Mutations in a nanobody designed against a DUF6894 family protein

A helical tyrosine, with a histidine and a methionine as neighbors, marked the binding site on the target, a DUF6894 family protein (possibly just one domain of it) from an unclassified Methylobacterium. The site also took in nearby strands and loops carrying aliphatic, aromatic and acidic side chains. All structures and binding changes described here were predicted by computation, and none was observed experimentally.

Target sequence: MRYFFDVHAGSLSDWDDVGIFVKDLDDAVSHATYMLAVVLGDIDRLGGDRHAVIMIRDSSGIPIATVKGHGREEPRVIFSLRR

Starting nanobody sequence: QVQLVESGGGLVQAGGSLRLSCAASGNIGRYNQWGWYRQTPGSQRELVATILNINRNSAGNTNYVDSVKGRFTISGDNAKNTVYLQMSSLKPEDTAVYYCNLVAFRAGTFKMYSYWGQGTQVTVSS

Predicted starting complex, target first:
């Protein structure tokens, strides 16, 4: 299935209009977690505040989960309620 | 700037095998997805196979369209910035132009970039 991965870090917001194909939502969360680690690592190297969010959207572009990073804490995964 | 060059297409008899290659120039990073797509005249380009590289580890991160499962294998060589599609037990229905795709996540911009090759013809005769 195709998912989209938007990046929010400080004043930077980047909407993913490309996406990647992964097996399921669990794999999408795993990919977003790796993206988060890359983003936080870059912020850390630049001396910024280690805070970023990856929003996962489904193939229809609907937000279905977020992966949040803050400081050195474990990433937090938040699933959207279906409505 | 990334450019993709496909090779390995050609004419093959049904039941035969063919190996496609796609090499990228430039820096593709450590978080990217390679894909092979195919297209016949009058149809939309369809996904064939993908391989997702997470921190240079791609084992088990493959996906295939059902019609090629068990016959096609996608693999990568990160040292050469190259993806392969090993095609076995080829059928006339596999005849198409095959396109290489790379989706790369760029850490400096935090953006996904999509790159396409120009395509290579695969023709499977009966």
């Amino acid at each position: 299935m195709r998912y989209f991965f938007d990046v929010h870090a400080g004043s930077l917001s980047d909407w993913d209009d490309v996406g990647i194909f992964v097996k399921d939502l669990d794999d999408a969360v795993s990919h977003a977690t790796y993206m988060l680690a890359v983003v936080l690592g870059d912020i850390d190297r630049l001396g910024g505040d280690r805070h970023a969010v990856i929003m996962i959207r489904d193939s229809s572009g609907i937000p279905i989960a977020t992966v949040k990073g803050h400081g050195r804490e474990e990433p937090r995964v938040i699933f959207s309620l279906r409505r | 700037q990334v450019q993709l060059v496909e090779s390995g297409g050609g004419l093959v008899q049904a039941g035969g095998s063919l190996r496609l290659s796609c090499a990228a120039s430039g820096n593709i990073g450590r978080y990217n997805q390679w894909g092979w797509y195919r297209q016949t005249p009058g149809s939309q380009r369809e996904l064939v196979a993908t391989i997702l590289n997470i921190n240079r580890n791609s084992a088990g991160n493959t996906n295939y369209v059902d019609s090629v499962k068990g016959r096609f294998t996608i693999s990568g060589d990160n040292a050469k910035n190259t993806v392969y599609l090993q095609m076995s037990s080829l059928k006339p229905e596999d005849t198409a132009v095959y396109y290489c795709n790379l989706v790369a996540f760029r850490a400096g911009t935090f953006k996904m970039y999509s790159y396409w090759g120009q395509g290579t013809q695969v023709t499977v005769s009966s």

Residues were numbered sequentially along each chain, not by an antibody scheme, and all mutations were in the nanobody. Each step was made on, and compared with, the baseline, meaning the best design up to that point.

In the starting model, Tyr31 of CDR1 and Ile54 of CDR2 lay against target Tyr34. Nanobody Gln33 hydrogen-bonded to the backbone of target Phe21, and Leu52 touched target Ile20 and His31. From CDR3, Val103, Phe105, Phe110 and Met112 covered a largely hydrophobic surface, while Lys111 formed a salt bridge with target Asp14.

Step 1. T50P, in CDR2, was predicted to be neutral. Thr50 had only grazed target Phe21, and the proline made no lasting contact. The pose shifted: nanobody Leu47, Leu52 and Ile54 lost contact with target Phe21, Ile20 and Tyr34, respectively, while Lys111 gained a hydrogen bond to the backbone of target Trp15. These changes may have offset one another. Thr50 was retained.

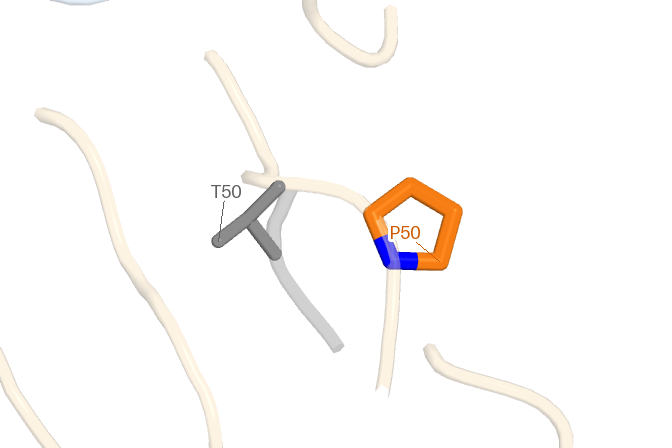
T50P, with the old binder laid onto the new pose; old side chains are gray, new ones orange and target residues blue, though none is near enough to appear here. Each close-up shows one of several predicted models, with close polar atoms joined by dashes; the discussion ignores those that don't recur across predictions.

Step 2. Y31L, in CDR1, was predicted to strengthen binding. The tyrosine had rested on target Tyr34 and Val38; the leucine kept both contacts and also reached Met35. A compact, branched side chain probably fitted this nonpolar face of the helix better than a long ring with a polar tip. The mutation entered the baseline.

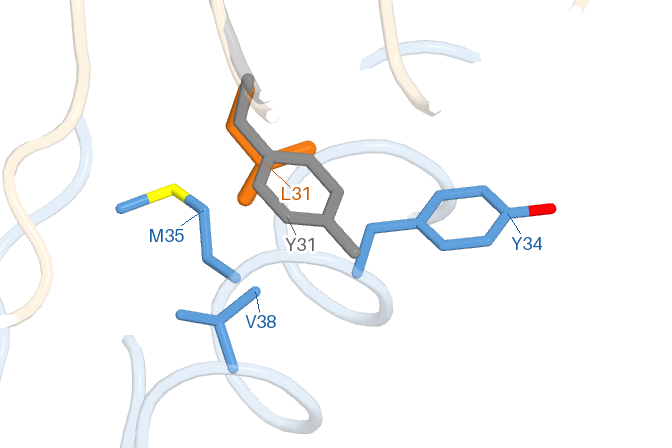
Y31L beside target Tyr34, Met35 and Val38.

Step 3. F105I, in CDR3, was expected to leave affinity about the same. Phe105 had contacted target Val7, Met35, Val38 and Val39, whereas isoleucine merely brushed Met35, and the salt bridge from nanobody Lys111 was also lost. Gains elsewhere may have compensated: nanobody Arg30 paired with target Asp42, Thr50 settled against target Phe21, and Phe110 made a backbone hydrogen bond to target Asp14. The baseline was unchanged.

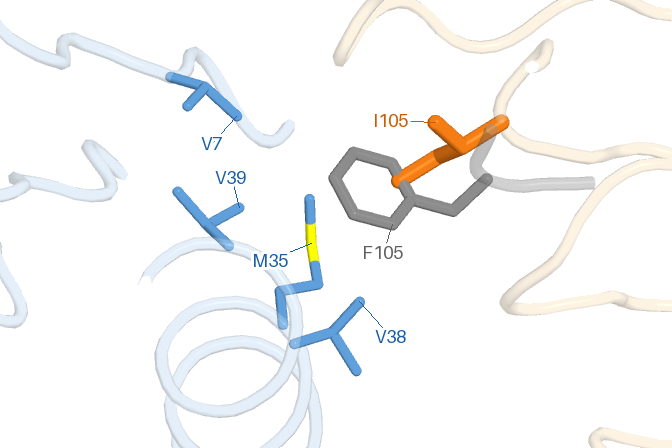
F105I with target Val7, Met35, Val38 and Val39.

Step 4. I54F in CDR2 and K111Y in CDR3 were together computed to be unfavorable. Ile54 had lain against target Tyr34, and Lys111 had paired with target Asp14. The mutant could not be placed reliably on the target, so its contacts were unknown. Tyrosine cannot form a salt bridge, but that bridge had vanished in step 3 without a net cost, and neither mutation could be singled out. Both were discarded.

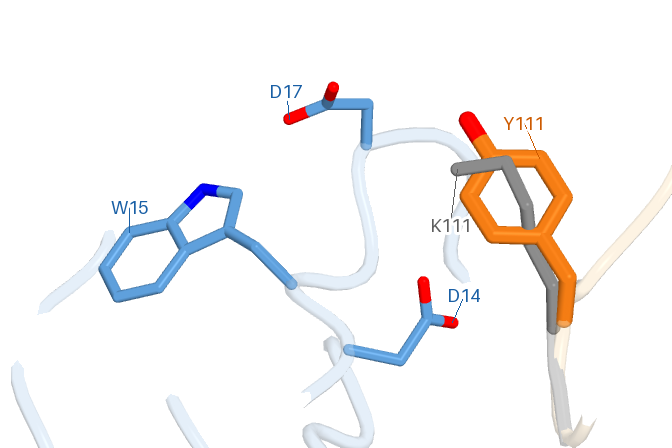
K111Y near target Asp14, Trp15 and Asp17.

Step 5. Y113K, in CDR3, was predicted to be harmless. The tyrosine had made only glancing contact with target Val18, and the lysine had no stable partner. The position appeared peripheral enough to tolerate a charge without profiting from it, and Tyr113 stayed.

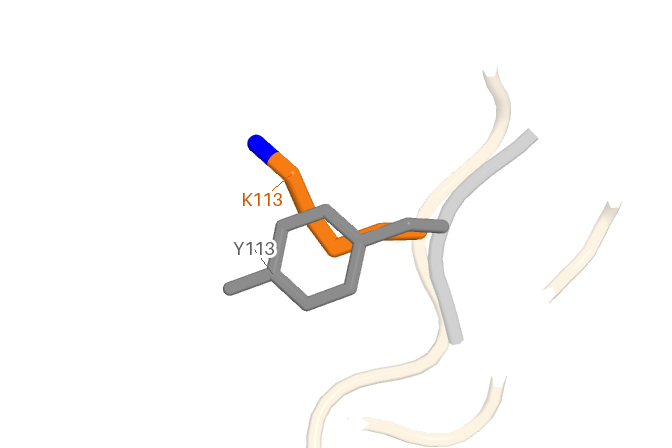
Y113K, with no target residue close enough to be drawn.

Step 6. L52P, in CDR2, was predicted to weaken binding. Leu52 had leaned on target His31, and proline no longer engaged the target consistently. Its short ring probably could not span the gap, and it may also have constrained the nanobody backbone. The mutation was rejected.

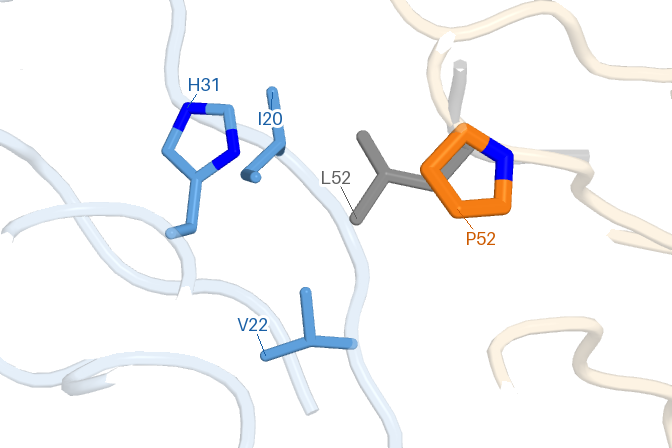
L52P opposite target Ile20, Val22 and His31.

Step 7. L52F was expected to enhance affinity. Where leucine had reached only target His31, phenylalanine also contacted Val22 and Asp27, apparently filling the space between strand and helix with its broad ring. Nanobody Thr50 gained a hydrogen bond to the backbone of target Phe21, and Asn53 and Arg56 came against target Tyr34, although Ser114 drew away from target Val18. Phe52 joined Leu31 in the baseline.

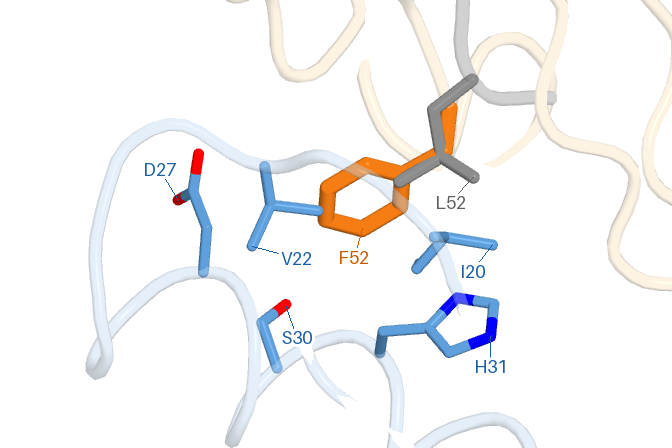
L52F among target Ile20, Val22, Asp27, Ser30 and His31.

Step 8. The combination of R30H in CDR1 and V103M in CDR3 was predicted to be strongly deleterious. Arg30 had been close to the like-charged target Arg45, and Val103 had sat on target Val18 and Ile20. No dependable binding mode emerged for the mutant. The longer methionine might have crowded its site, but the two effects could not be separated, and neither mutation was kept.

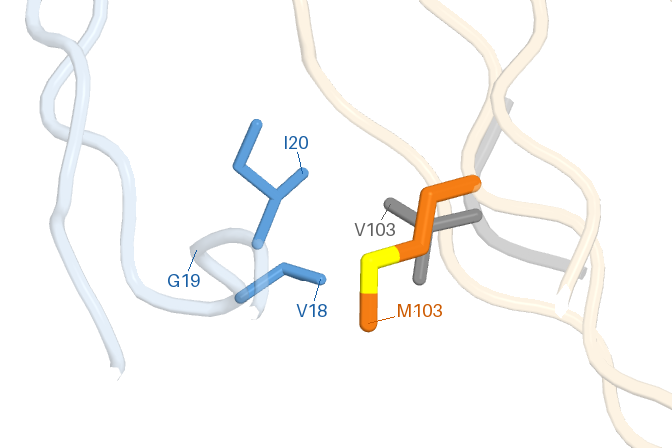
V103M near target Val18, Gly19 and Ile20.

Step 9. F52V in CDR2, paired with F110L in CDR3, was expected to reduce affinity greatly. Phe52 had contacted target Val22, Asp27 and His31, and Phe110 had contacted target Val7, Leu12, Val39 and Asp42. With both rings replaced, the modelled complex was too uncertain to interpret. Loss of nonpolar surface at either or both sites was a plausible cause. The baseline stood.

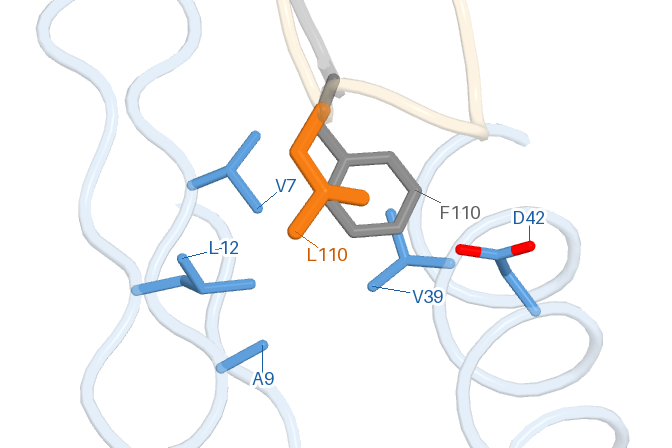
F110L with target Val7, Ala9, Leu12, Val39 and Asp42.

Step 10. V103H, in CDR3, was computed to be highly unfavorable. Histidine touched target Val18 and Ile20 just as valine had, so the local contacts alone did not explain the result. Elsewhere, nanobody Gln33 lost its hydrogen bond to the backbone of target Phe21, and Arg56 and Asn61 parted from target Tyr34 and Asp27, respectively, although Phe110 gained target Ile43. A larger, polar ring on this aliphatic patch may have unseated the surrounding interface. Val103 was retained.

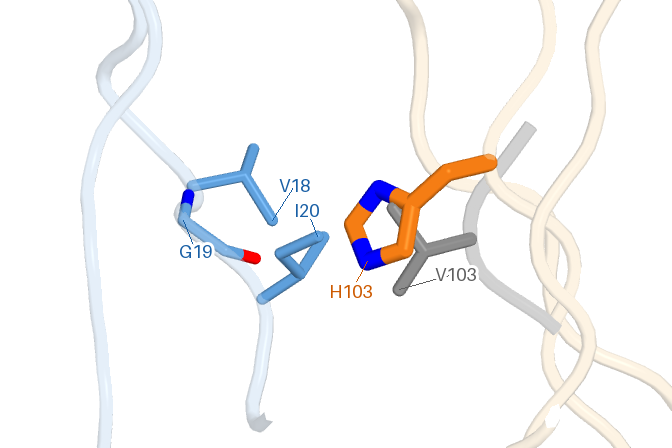
V103H against target Val18, Gly19 and Ile20.

Step 11. R30L, in CDR1, was predicted to be harmful. It removed a positive charge close to target Arg45, but the leucine found no steady partner, and nanobody Arg56 lost contact with target Tyr34. Relieving the apparent repulsion was thus not enough. Arg30 may have supported the loop or been attracted to target Asp42, its partner in step 3, but the contacts did not settle this. It remained in the baseline.

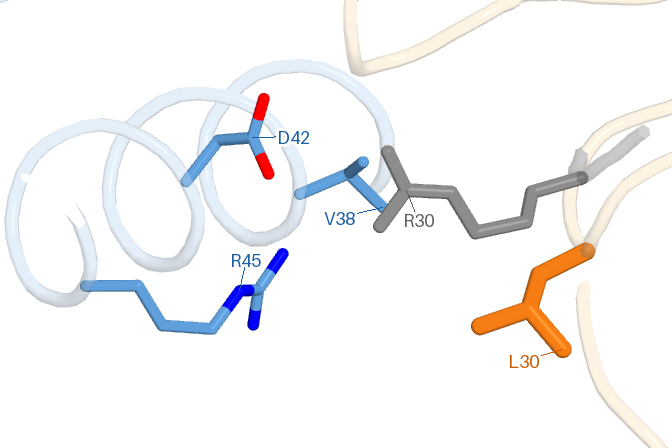
R30L near target Val38, Asp42 and Arg45.

Step 12. F52V on its own was predicted to weaken binding severely. Valine only skimmed target Val22 and His31 and no longer reached Asp27. Nanobody Asn53 and Arg56 left target Tyr34, and Asn61 lost a hydrogen bond to target Asp27. New contacts from nanobody Ile54, Phe110 and Ser114, to target Tyr34, Ala9 and Val18 respectively, did not make up the loss. Valine seemed too small for the space, and this mutation alone could have accounted for step 9. It was discarded.

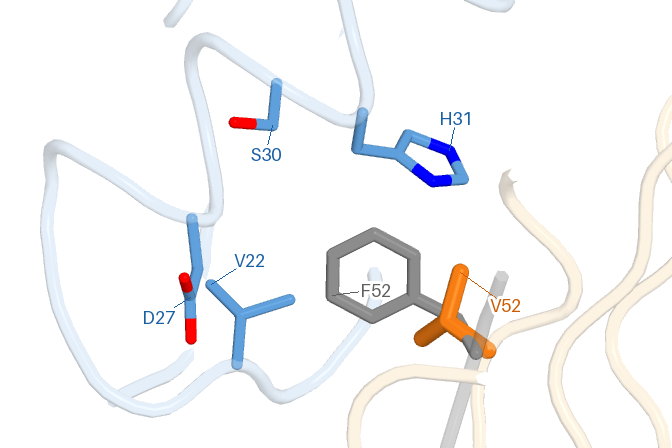
F52V with target Val22, Asp27, Ser30 and His31.

Step 13. F52I was predicted to be deleterious. In place of the close contacts of the ring, isoleucine lightly touched target Ile20, Phe21, Val22 and His31. Nanobody Gln33 gained contact with target Phe21, but Thr50 lost its hydrogen bond there, and Asn53 and Asn61 separated from target Tyr34 and Asp27, respectively. The penalty was smaller than for valine, suggesting that size mattered as well as hydrophobicity. Phe52 was kept.

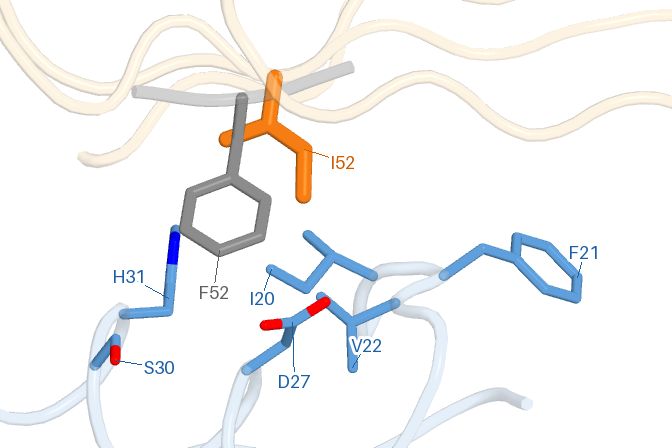
F52I among target Ile20, Phe21, Val22, Asp27, Ser30 and His31.

Step 14. R30Y in CDR1 together with F110L in CDR3 was predicted to be very harmful. The pair removed the charge near target Arg45 and the ring lying against target Val7, Leu12, Val39 and Asp42, and no credible pose was obtained. Because replacing Arg30 had been unfavorable by itself in step 11, the loss could not be assigned to F110L. Neither mutation was carried forward.

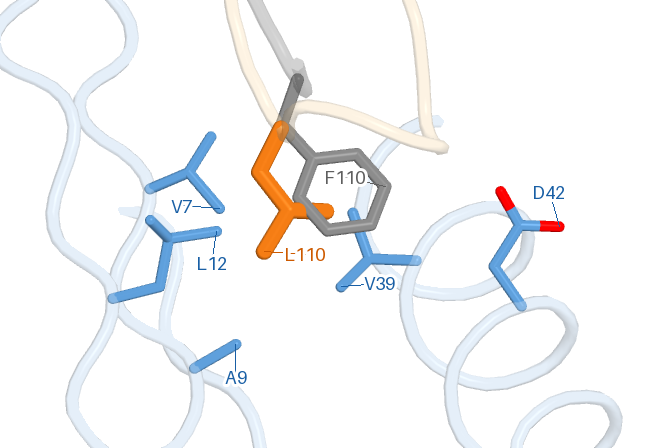
F110L beside target Val7, Ala9, Leu12, Val39 and Asp42.

Step 15. For F110R with S114K, both in CDR3, a large reduction in affinity was expected. Phe110 had occupied a mostly nonpolar patch, while Ser114 had been at the fringe of target Val18. The mutant's position on the target was left unresolved. Despite the nearby aspartates, burying an arginine among target Val7, Leu12 and Val39 would probably be costly, although the lysine may also have contributed. Both were rejected.

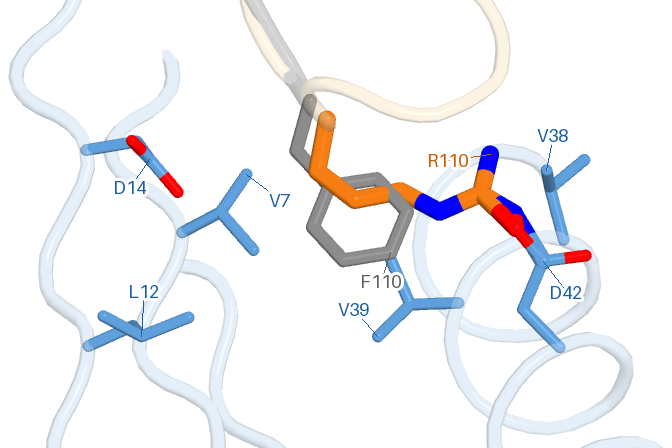
F110R near target Val7, Leu12, Asp14, Val38, Val39 and Asp42.

Step 16. F105Y and M112L, both in CDR3, were jointly predicted to be strongly beneficial. Tyr105 kept the contacts of phenylalanine with target Val38 and Val39, gave up Val7 and Met35, and hydrogen-bonded to Asp42. Leu112 contacted target Met35, whereas the methionine had lain on target Asp16 and Val18. Nanobody Phe110 extended to target Ile43 and Leu46, and Ser114 regained target Val18, while the Lys111 salt bridge and the contact of Asn53 with target Tyr34 were lost. The loop appeared to have refitted along the helix, with a hydroxyl serving the aspartate and leucine covering the vacated methionine. Neither mutation could be credited alone, and both entered the baseline.

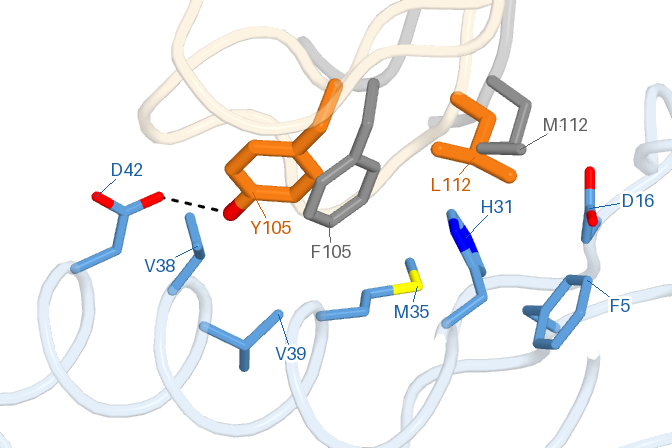
F105Y and M112L with target Phe5, Asp16, His31, Met35, Val38, Val39 and Asp42.

Step 17. L31F in CDR1 plus F52L in CDR2 was computed to be markedly unfavorable. Phe31 met target His31, Tyr34 and Met35, as leucine had, but Leu52 retained only target His31, losing Val22 and Asp27. Hydrogen bonds from nanobody Thr50 and Asn53 to target Phe21 and Ser30 disappeared, as did the contact of Arg56 with target Tyr34. Nanobody Ile54 gained packing and a backbone hydrogen bond at target Tyr34, and Gln33 came against target Phe21. The reversal of step 7 probably explained part of the loss, but the share of L31F was unknown. The baseline was unchanged.

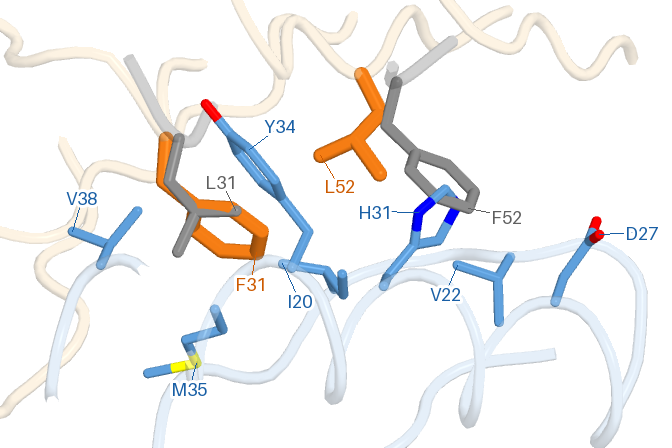
L31F and F52L with target Ile20, Val22, Asp27, His31, Tyr34, Met35 and Val38.

Step 18. F52P and R56L, both in CDR2, were together predicted to weaken binding greatly. Proline held none of the contacts that Phe52 had made, and Leu56 scarcely reached target Tyr34, on which the arginine had rested. Nanobody Asn53 and Asn61 lost their hydrogen bonds to target Ser30 and Asp27, respectively. The result agreed with the poor showing of proline in step 6, although R56L was not examined separately. Both were discarded.

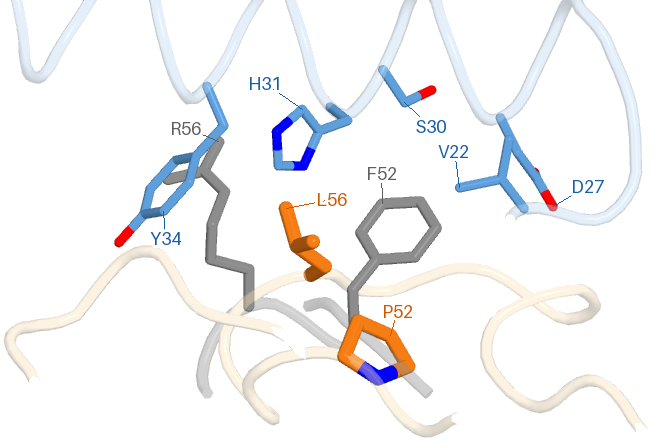
F52P and R56L near target Val22, Asp27, Ser30, His31 and Tyr34.

The best design overall was that of step 16, which carried Y31L, L52F, F105Y and M112L. Its interface was modelled with confidence, and it was predicted to bind far more strongly than the starting nanobody.

Final nanobody sequence: QVQLVESGGGLVQAGGSLRLSCAASGNIGRLNQWGWYRQTPGSQRELVATIFNINRNSAGNTNYVDSVKGRFTISGDNAKNTVYLQMSSLKPEDTAVYYCNLVAYRAGTFKLYSYWGQGTQVTVSS

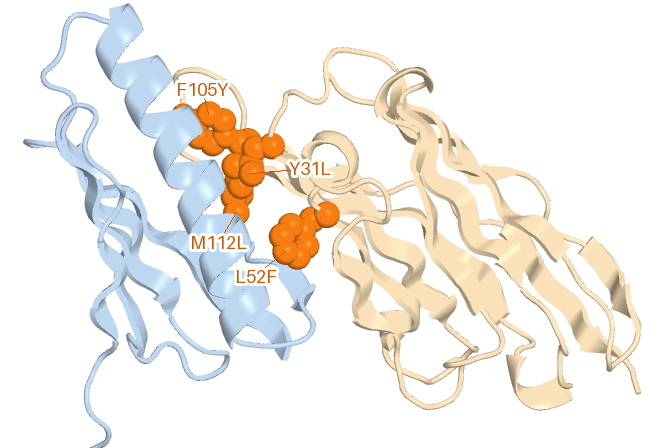
The final complex, with the target in pale blue, the nanobody in pale orange and side chains that differ from the start as orange spheres.

Taken together, the predictions favored closely fitted hydrophobic side chains along the target helix and its neighboring strands, with hydrogen bonds at the margins. The clearest preference was for a large aromatic ring at nanobody position 52, against target Val22, Asp27 and His31. Leucine was preferred to tyrosine at position 31, facing target Tyr34 and Met35, and a small aliphatic valine to histidine at position 103, over target Val18 and Ile20. Nanobody Tyr105 and Leu112 were favored as a pair, supplying a hydrogen bond to target Asp42 and cover for Met35. Phe110 spanned the patch formed by target Val7, Leu12, Val39, Ile43 and Leu46; every variant lacking it fared much worse, although it was never mutated alone. Nanobody Gln33 and Thr50 bonded to the backbone of target Phe21, and Asn53 and Asn61 to target Ser30 and Asp27, while the salt bridge to target Asp14 appeared dispensable. The predictions argued against proline or smaller aliphatic residues at position 52, a bulky polar ring at position 103, and exchanging nanobody Arg30 for leucine merely because a like charge lay nearby.